# Designing a minibinder for a Nitrincola nickel uptake protein

The target is the nickel uptake substrate-specific transmembrane region from Nitrincola, or possibly one domain of it.

Target sequence: MAPLTLKNLGCIGLLLTFTLNVNASEYWTGGIGLESRQEAPQKNTRFEFFDQSRAYIADIDFTITNSTGDTLIEGLATGPWLILELPDGLYTFTGTQRDTKTQRRHPFSVRQGQSQTHRIQY

Starting binder sequence: MREWVEVDLKDKKGNEIVIDIDSINDKKVLLKVFHKGKLVFKKEIEAEEVLRIVNKIIDEIDESN

In silico complex, binder last:
């Protein structure tokens, strides 16, 4: 059917793209096992999550908010690593571990030309 | 229950900067900064000031060393 052509696919694609763009910019999560860690993208911001025994943990419901409080990225870190690319600026990471309901809030800055790893103990 | 965050980054010459942020209470943290493996800053500060002070220290490292 001609109405189901590129224009209709564009609307469906736009909705999918809009959903992906509205609440979640691209983020990567993983880091369980050597193969996953070797596949991790090289981006400017990495979070690693730990419990009090210094073991990796996962399943962190998170948001990244900017300095005016707008939520830019929202998702679930299913692995102990969360990797993002962010423009220069000031941000706040808020992450809640599903199993314990423990929430951590960590303000940070992104600087061009510098990669940062943020290790957060829950 | 002691909360911590550790941030690893590099100065403009590629040397290691490590920032340790240990919560004391809801309002105060112990901030430590290491540059090239050596402690260059250690102070109890207000939690709301952490980001501003960290950014100032990184700028000073890049400007003078």
């Amino acid at each position: 059917m001609a109405p189901l052509t590129l224009k209709n696919l564009g609307c469906i694609g736009l909705l999918l793209t809009f959903t992906l763009n509205v609440n979640a910019s691209e983020y990567w999560t993983g880091g369980i096992g050597l193969e996953s860690r070797q596949e991790a993208p090289q981006k400017n911001t990495r979070f690693e999550f730990f419990d009090q025994s210094r073991a990796y943990i996962a399943d962190i419901d998170f948001t990244i908010t900017n300095s005016t409080g707008d939520t830019l990225i929202e998702g679930l870190a299913t692995g102990p690593w969360l990797i993002l690319e962010l423009p220069d600026g000031l941000y706040t990471f808020t992450g809640t571990q599903r199993d314990t309901k423990t929430q951590r809030r960590h303000p940070f800055s992104v600087r061009q030309g510098q990669s940062q790893t943020h290790r957060i103990q829950y | 229950m002691r909360e911590w965050v550790e941030v690893d980054l590099k100065d403009k010459k590629g040397n290691e900067i490590v920032i340790d942020i240990d919560s004391i209470n809801d309002k105060k943290v112990l901030l430590k900064v290491f540059h090239k493996g050596k402690l260059v800053f250690k102070k109890e500060i207000e939690a709301e000031e952490v980001l501003r002070i960290v950014n100032k220290i990184i700028d000073e490292i890049d400007e003078s060393n």

Every structure and outcome here is a computed prediction, and none has been confirmed by experiment.

## The binder's first strand and its neighbours

The binder's Trp4 rests against target Phe50, Arg119 and Gln121, with backbone hydrogen bonds to Arg104 and Gln121, while its Val5 touches target His106 and Ile120. Is predicted binding lower or higher after W4Q and V5D?

Far lower, and the mutant cannot be placed on the target with confidence. Trading two hydrophobic side chains for polar ones probably removes important packing, though we cannot divide the blame between them.

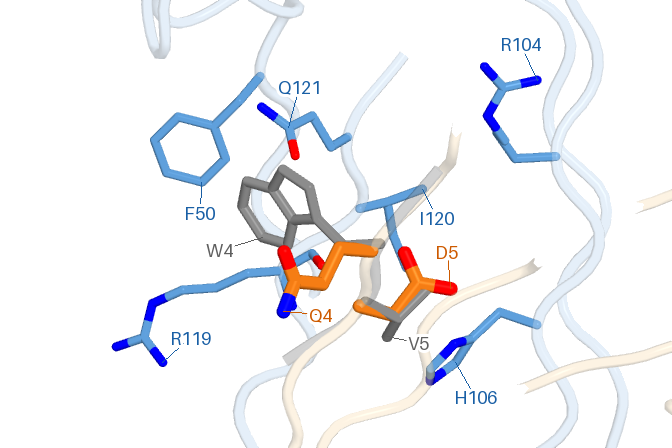
W4Q and V5D, with old side chains in gray, new ones in orange, and target Phe50, Arg104, His106, Arg119, Ile120 and Gln121 in blue. Throughout, dashed lines are the polar contacts of just the one model drawn; the text follows the consensus of the predictions, so the two can differ.

Leu9, on the same binder strand, lies against target Gln116, and Ile58, on the binder's helix, meets target Arg111. May I ask whether L9F with I58L is bad news for binding?

Yes, very bad news in the prediction. Phe9 reaches target Gln114 as well as Gln116, and Leu58 still meets Arg111. That arginine gains a salt bridge with binder Asp62 and loses a backbone hydrogen bond with binder Asn55. These contacts do not explain so large a fall.

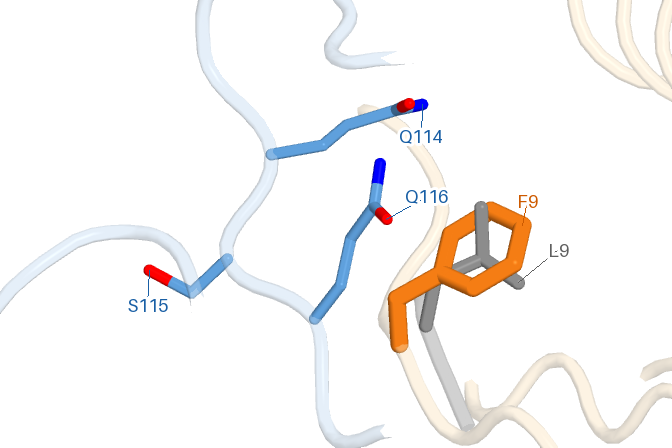
L9F beside target Gln114, Ser115 and Gln116.

The binder's Glu3 lies along target Arg104 and forms a salt bridge with it. Its Asp8 forms another with target Arg119 and pairs backbone to backbone with Thr117. Where would you sort E3Y with D8N: stronger binder, weaker binder or no change?

A much weaker binder is predicted, with no reliable bound position. Both mutations remove a negative charge facing an arginine, which is the likely cost.

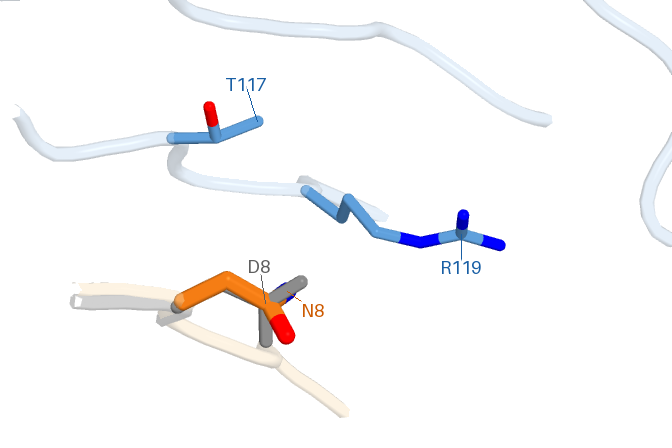
D8N beside target Thr117 and Arg119.

Take those same binder residues, Glu3 and Asp8, paired with target Arg104 and Arg119. Does the binder bind better with E3A and D8N?

No, it is predicted to bind far worse, and its placement is again uncertain. Small alanine fares as badly as tyrosine, which points toward lost charge more than bulk. Both mutants share D8N, however, and its own effect is not isolated.

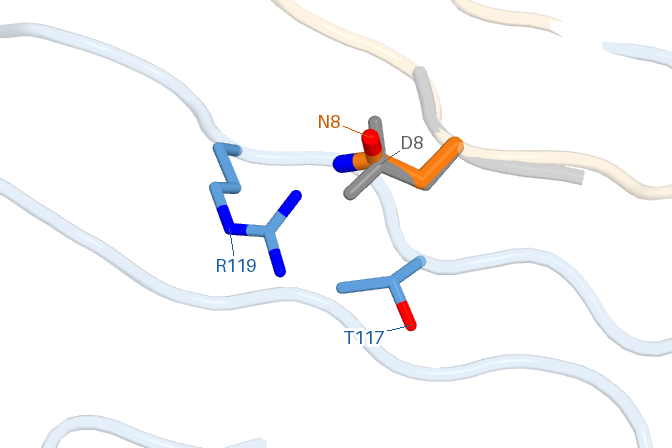
D8N laid onto the earlier design's pose, with target Thr117 and Arg119.

Now consider binder Trp4 alone, spread across target Phe50, Arg119 and Gln121. Is modelled binding lower or higher after W4I?

Lower. Ile4 keeps its packing and backbone pairing with Gln121 but loses Phe50, Arg119 and the hydrogen bond to target Arg104. Binder Asn55 also loses its backbone bond with target Arg111. Isoleucine is hydrophobic and suits a strand, so the missing quality is probably the reach of the broad indole ring.

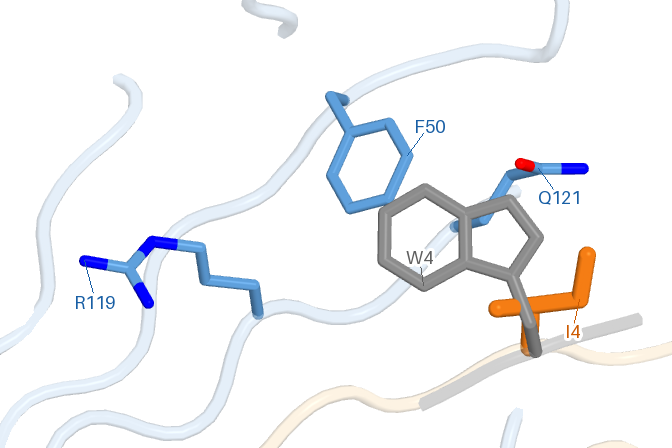
W4I among target Phe50, Arg119 and Gln121.

The running best is still the starting binder, whose Leu9 touches target Gln116. Would you say L9M is bad news?

No, the prediction is good news, and L9M is carried forward in the running best. Met9 touches both Gln114 and Gln116 of the target, and binder Asp62 gains a hydrogen bond to Gln114, although binder Asn55 loses its backbone bond with target Arg111. Phenylalanine reached the same glutamines, so flexible methionine may fit this polar surface more comfortably, but the earlier mutant also carried I58L, which clouds the comparison.

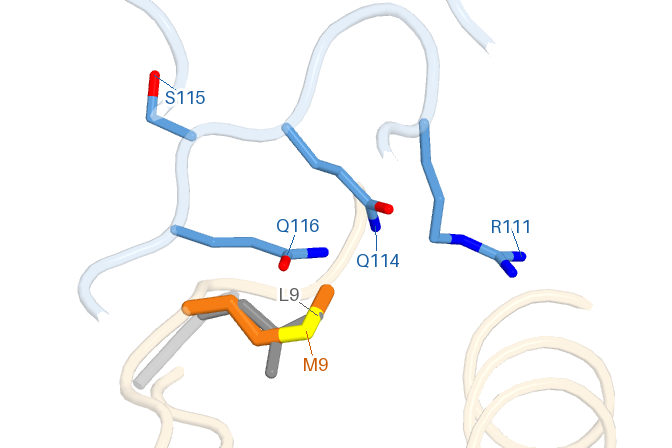
L9M with target Arg111, Gln114, Ser115 and Gln116.

In the new running best, Val7 sits against target Gln116 and His118, while binder Lys12, in a loop, only grazes target Gln114. Which bin takes V7A with K12E: stronger, weaker or unchanged?

Weaker, by a large computed margin. Ala7 keeps only His118, and Glu12 makes no lasting contact. Binder Met9 and Asp62 both lose Gln114, and binder Trp4 loses its bond to target Arg104, though binder Asn55 regains its backbone bond with target Arg111. Reduced packing may loosen the strand, but the charge reversal could also contribute.

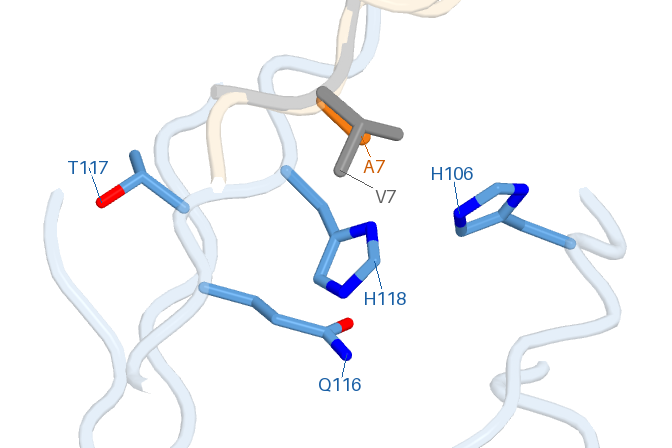
V7A with target His106, Gln116, Thr117 and His118.

With Met9 in place, the binder's Trp4 touches target Arg54 in addition to Phe50, Arg119 and Gln121. Does this version bind better with W4I?

No, the prediction is worse. Ile4 holds only Gln121, and farther away binder Met9 and Asp62 lose target Gln114. The gain at position 9 apparently does not make the large ring dispensable.

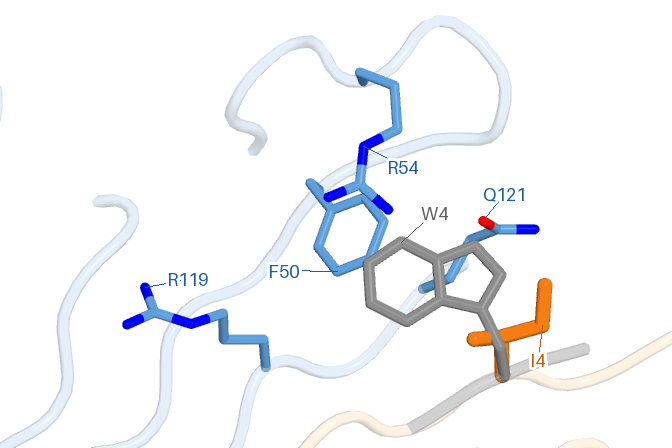
W4I among target Phe50, Arg54, Arg119 and Gln121.

## The helix and the acidic side chains

Ile57 lies in the binder's helix and has no persistent contact with the target. Is predicted binding lower or higher after I57V?

Neither; it is essentially the same, and the running best keeps isoleucine. Val57 also stays off the target, which probably explains the tolerance. The hydrogen bond from binder Asp62 to target Gln114 disappears, suggesting that it contributes little.

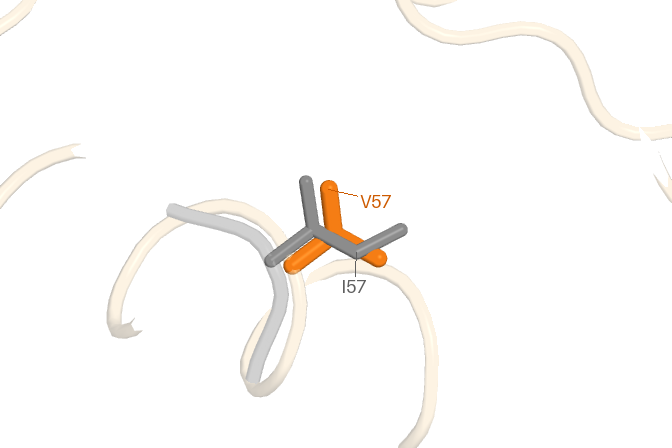
I57V, with no target residue near enough to draw.

Binder Glu3 forms its salt bridge with target Arg104, while binder Glu6 holds target Arg119 through both charge and backbone pairing. Might E3D with E6W be bad news?

Yes, binding is expected to weaken. Asp3 preserves its salt bridge, but Trp6 keeps only the backbone pairing, and binder Trp4 loses target Phe50, Arg54 and Arg104. The missing charge and the disturbed neighbour are plausible causes, though neither mutation is tested alone.

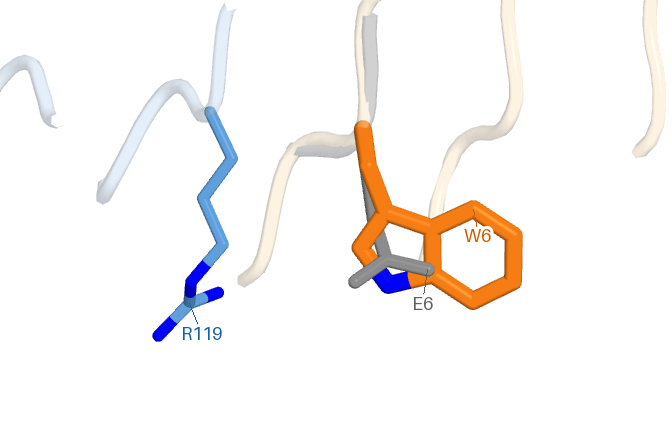
E6W beside target Arg119.

The binder's Asp8 engages target Thr117 and Arg119, and its Asn55 hydrogen-bonds to target Ser109 and Arg111. Do D8E and N55K together belong under stronger, weaker or no change?

Much weaker, as computed, and no trustworthy bound arrangement emerges. Lysine may be repelled by Arg111, or the longer glutamate may misplace its charge. This pair cannot tell us which.

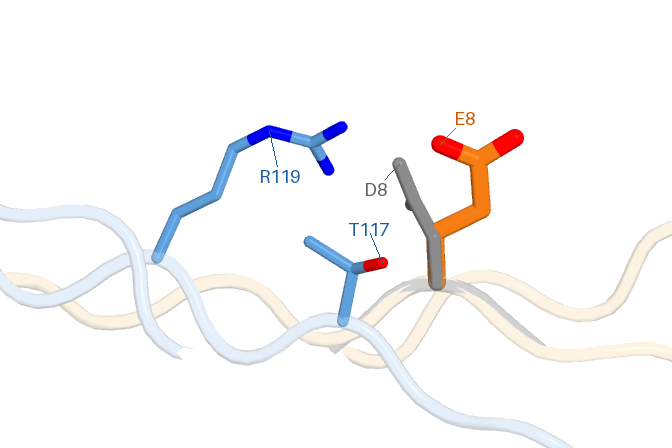
D8E laid onto the earlier design's pose, with target Thr117 and Arg119.

## The binder's amino-terminal end

Binder Val5 nestles against target His106 and Ile120. Does the binder bind better with V5H?

No, it is predicted to bind about the same, so valine stays. His5 packs against and hydrogen-bonds to target His106 and His118, giving up Ile120. Binder Asn55 regains its backbone bond with target Arg111, while binder Trp4 loses its own with target Arg104. New polar contacts seem to offset the lost hydrophobic packing.

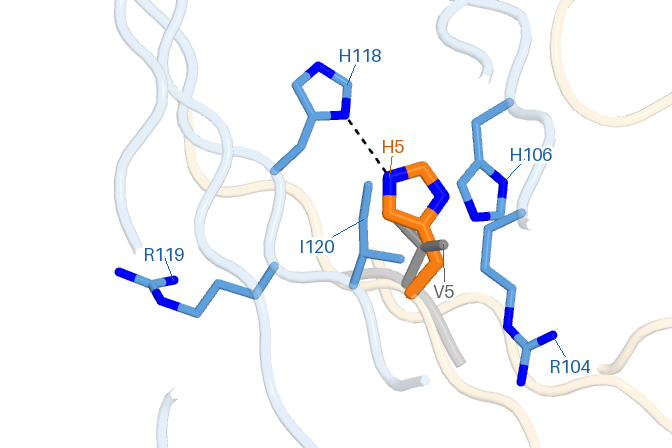
V5H with target Arg104, His106, His118, Arg119 and Ile120.

So far binder Glu3, the partner of target Arg104, has changed only alongside other residues. Is modelled binding lower or higher after E3A alone?

Lower. Ala3 merely brushes target Arg104 and Gln121, and backbone bonds vanish between binder Trp4 and Arg104 and between binder Lys10 and target Gln114. The salt bridge thus appears useful in itself. The fall was larger with D8N included, hinting that Asp8 matters too, although that mutant lacked Met9.

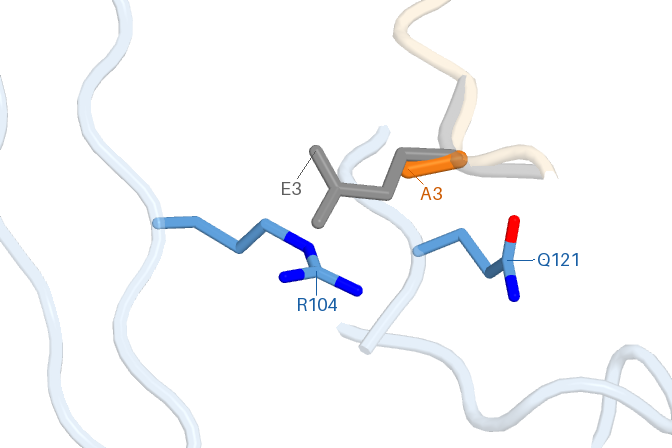
E3A beside target Arg104 and Gln121.

Recall that binder Trp4 lies among target Phe50, Arg54, Arg119 and Gln121. If I may ask, is W4K bad news?

Yes, predicted binding falls sharply, and the binder finds no convincing place on the target. Lysine removes the ring, as isoleucine did, and would also bring a positive charge near the arginines, which may explain why it fares worse.

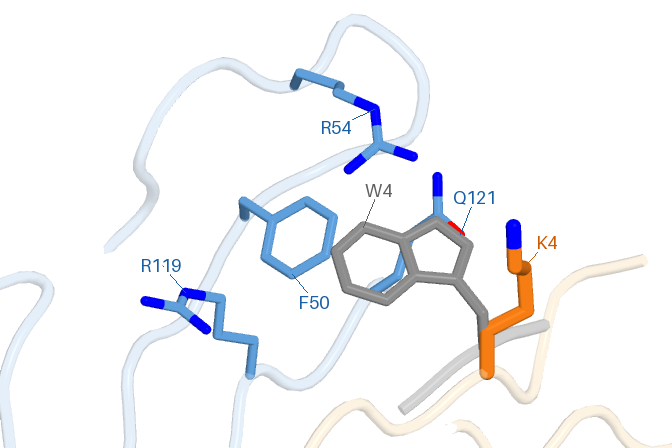
W4K among target Phe50, Arg54, Arg119 and Gln121.

## The interface and its surroundings

The binder's Arg2, in a loop, makes only glancing contact with target Gln121, and its Val50, in the helix, has no regular target partner. How would you sort R2Y with V50T: stronger, weaker or no change?

Stronger in the prediction, and both mutations join L9M in the running best. Tyr2 still only skims Gln121, Thr50 stays off the target, and binder Trp4 loses its backbone bond with target Arg104, so the contacts do not explain the gain. Removing a positive charge near an arginine-rich surface might help, but neither mutation can be credited alone.

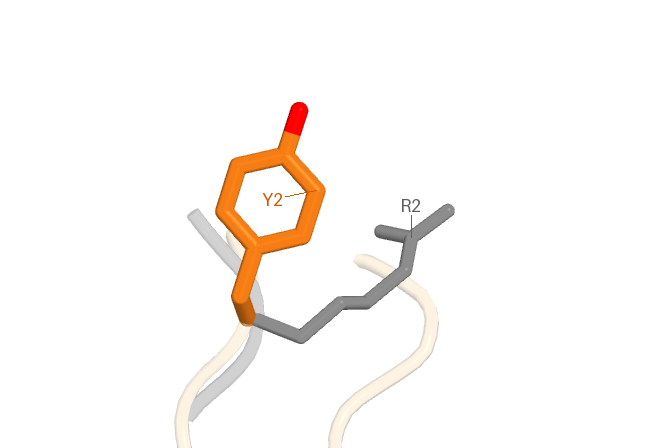
R2Y, with no target residue near enough to draw.

In this running best, Trp4 still covers target Phe50, Arg54, Arg119 and Gln121, and binder Ile58 leans on target Arg111. Does binding improve with W4I and I58V?

No, it is computed to be far worse. Ile4 retains only backbone pairing with Gln121, while Val58 still touches Arg111. Losing the ring probably explains part of the fall, and the shorter helix side chain may add to it.

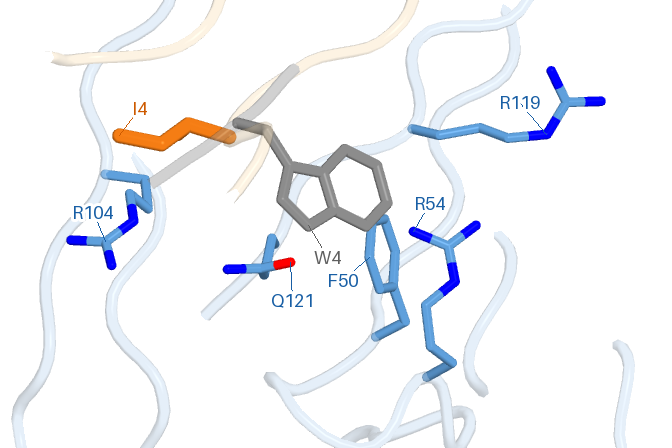
W4I with target Phe50, Arg54, Arg104, Arg119 and Gln121.

Start again from binder Trp4 with those same partners, and add Ser64, which ends the binder's helix without a settled target contact. Is predicted binding lower or higher after W4I and S64A?

Lower. Ile4 keeps backbone pairing and packing with target Gln121 alone, and Ala64 remains uninvolved. This resembles W4I by itself, so the lost ring is the likely cause.

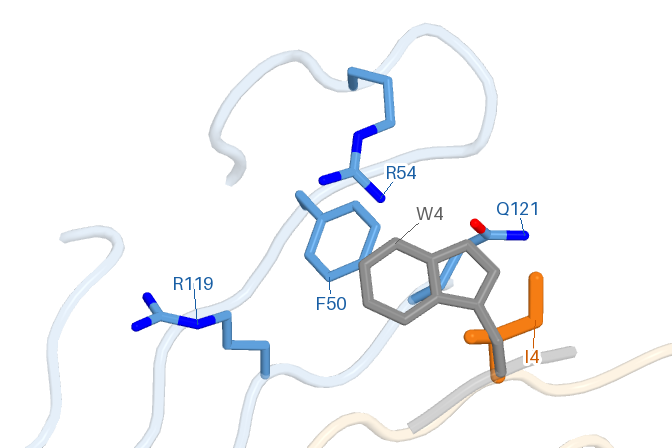
W4I beside target Phe50, Arg54, Arg119 and Gln121.

Asp22 sits on the binder's second strand and has no consistent contact with the target. Do you suppose D22T is bad news?

No, it is neither good nor bad for predicted binding, and it is not kept. Thr22 is equally uninvolved, suggesting that a negative charge matters little when it has no target partner.

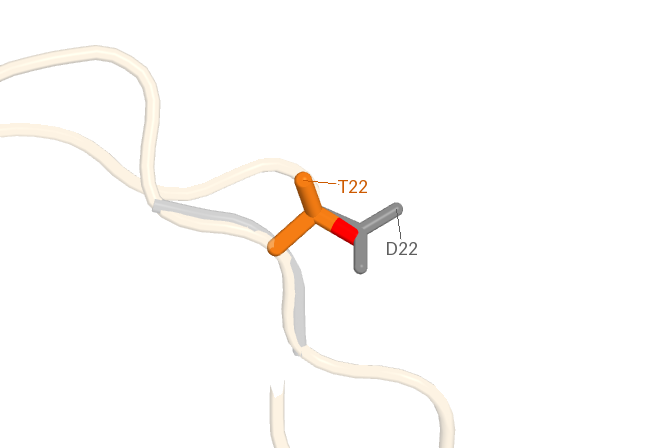
D22T, with no target residue near enough to draw.

## The whole interface

The best design overall carries R2Y, L9M and V50T. It is predicted to bind far better than the start, with a confidently modelled interface.

Final binder sequence: MYEWVEVDMKDKKGNEIVIDIDSINDKKVLLKVFHKGKLVFKKEIEAEETLRIVNKIIDEIDESN

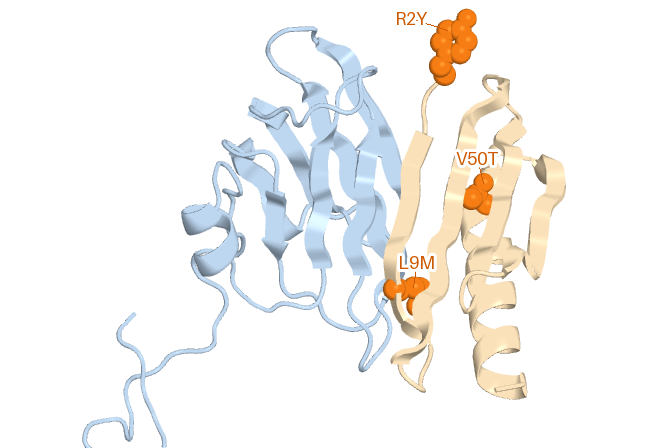
The whole final complex, with the target in pale blue, the binder in pale orange and side chains that differ from the start as orange spheres.

So what does this target want? The predictions favor a binder strand whose positions 4, 6 and 8 pair with the backbone of target Gln121, Arg119 and Thr117. They favor tryptophan at position 4, spanning target Phe50 and nearby arginines, and an acid at position 3 facing target Arg104. Acids at 6 and 8 also appear to suit target Arg119, though that evidence comes from double mutants.

Along the same strand, position 5 accepts valine or histidine, valine supplies packing at 7, and methionine is preferred to leucine at 9. The binder's helix adds Leu51 against target Pro107 and Phe108, with polar Asn55, hydrophobic Ile58 and acidic Asp59 around target Arg111, although none of these is tested alone. Binder Tyr2 and Thr50 are favored as a pair, for unclear reasons.

Above all, the predictions argue against replacing the binder's Trp4 with a smaller or positively charged side chain, and against stripping away the acids that face the target's arginines.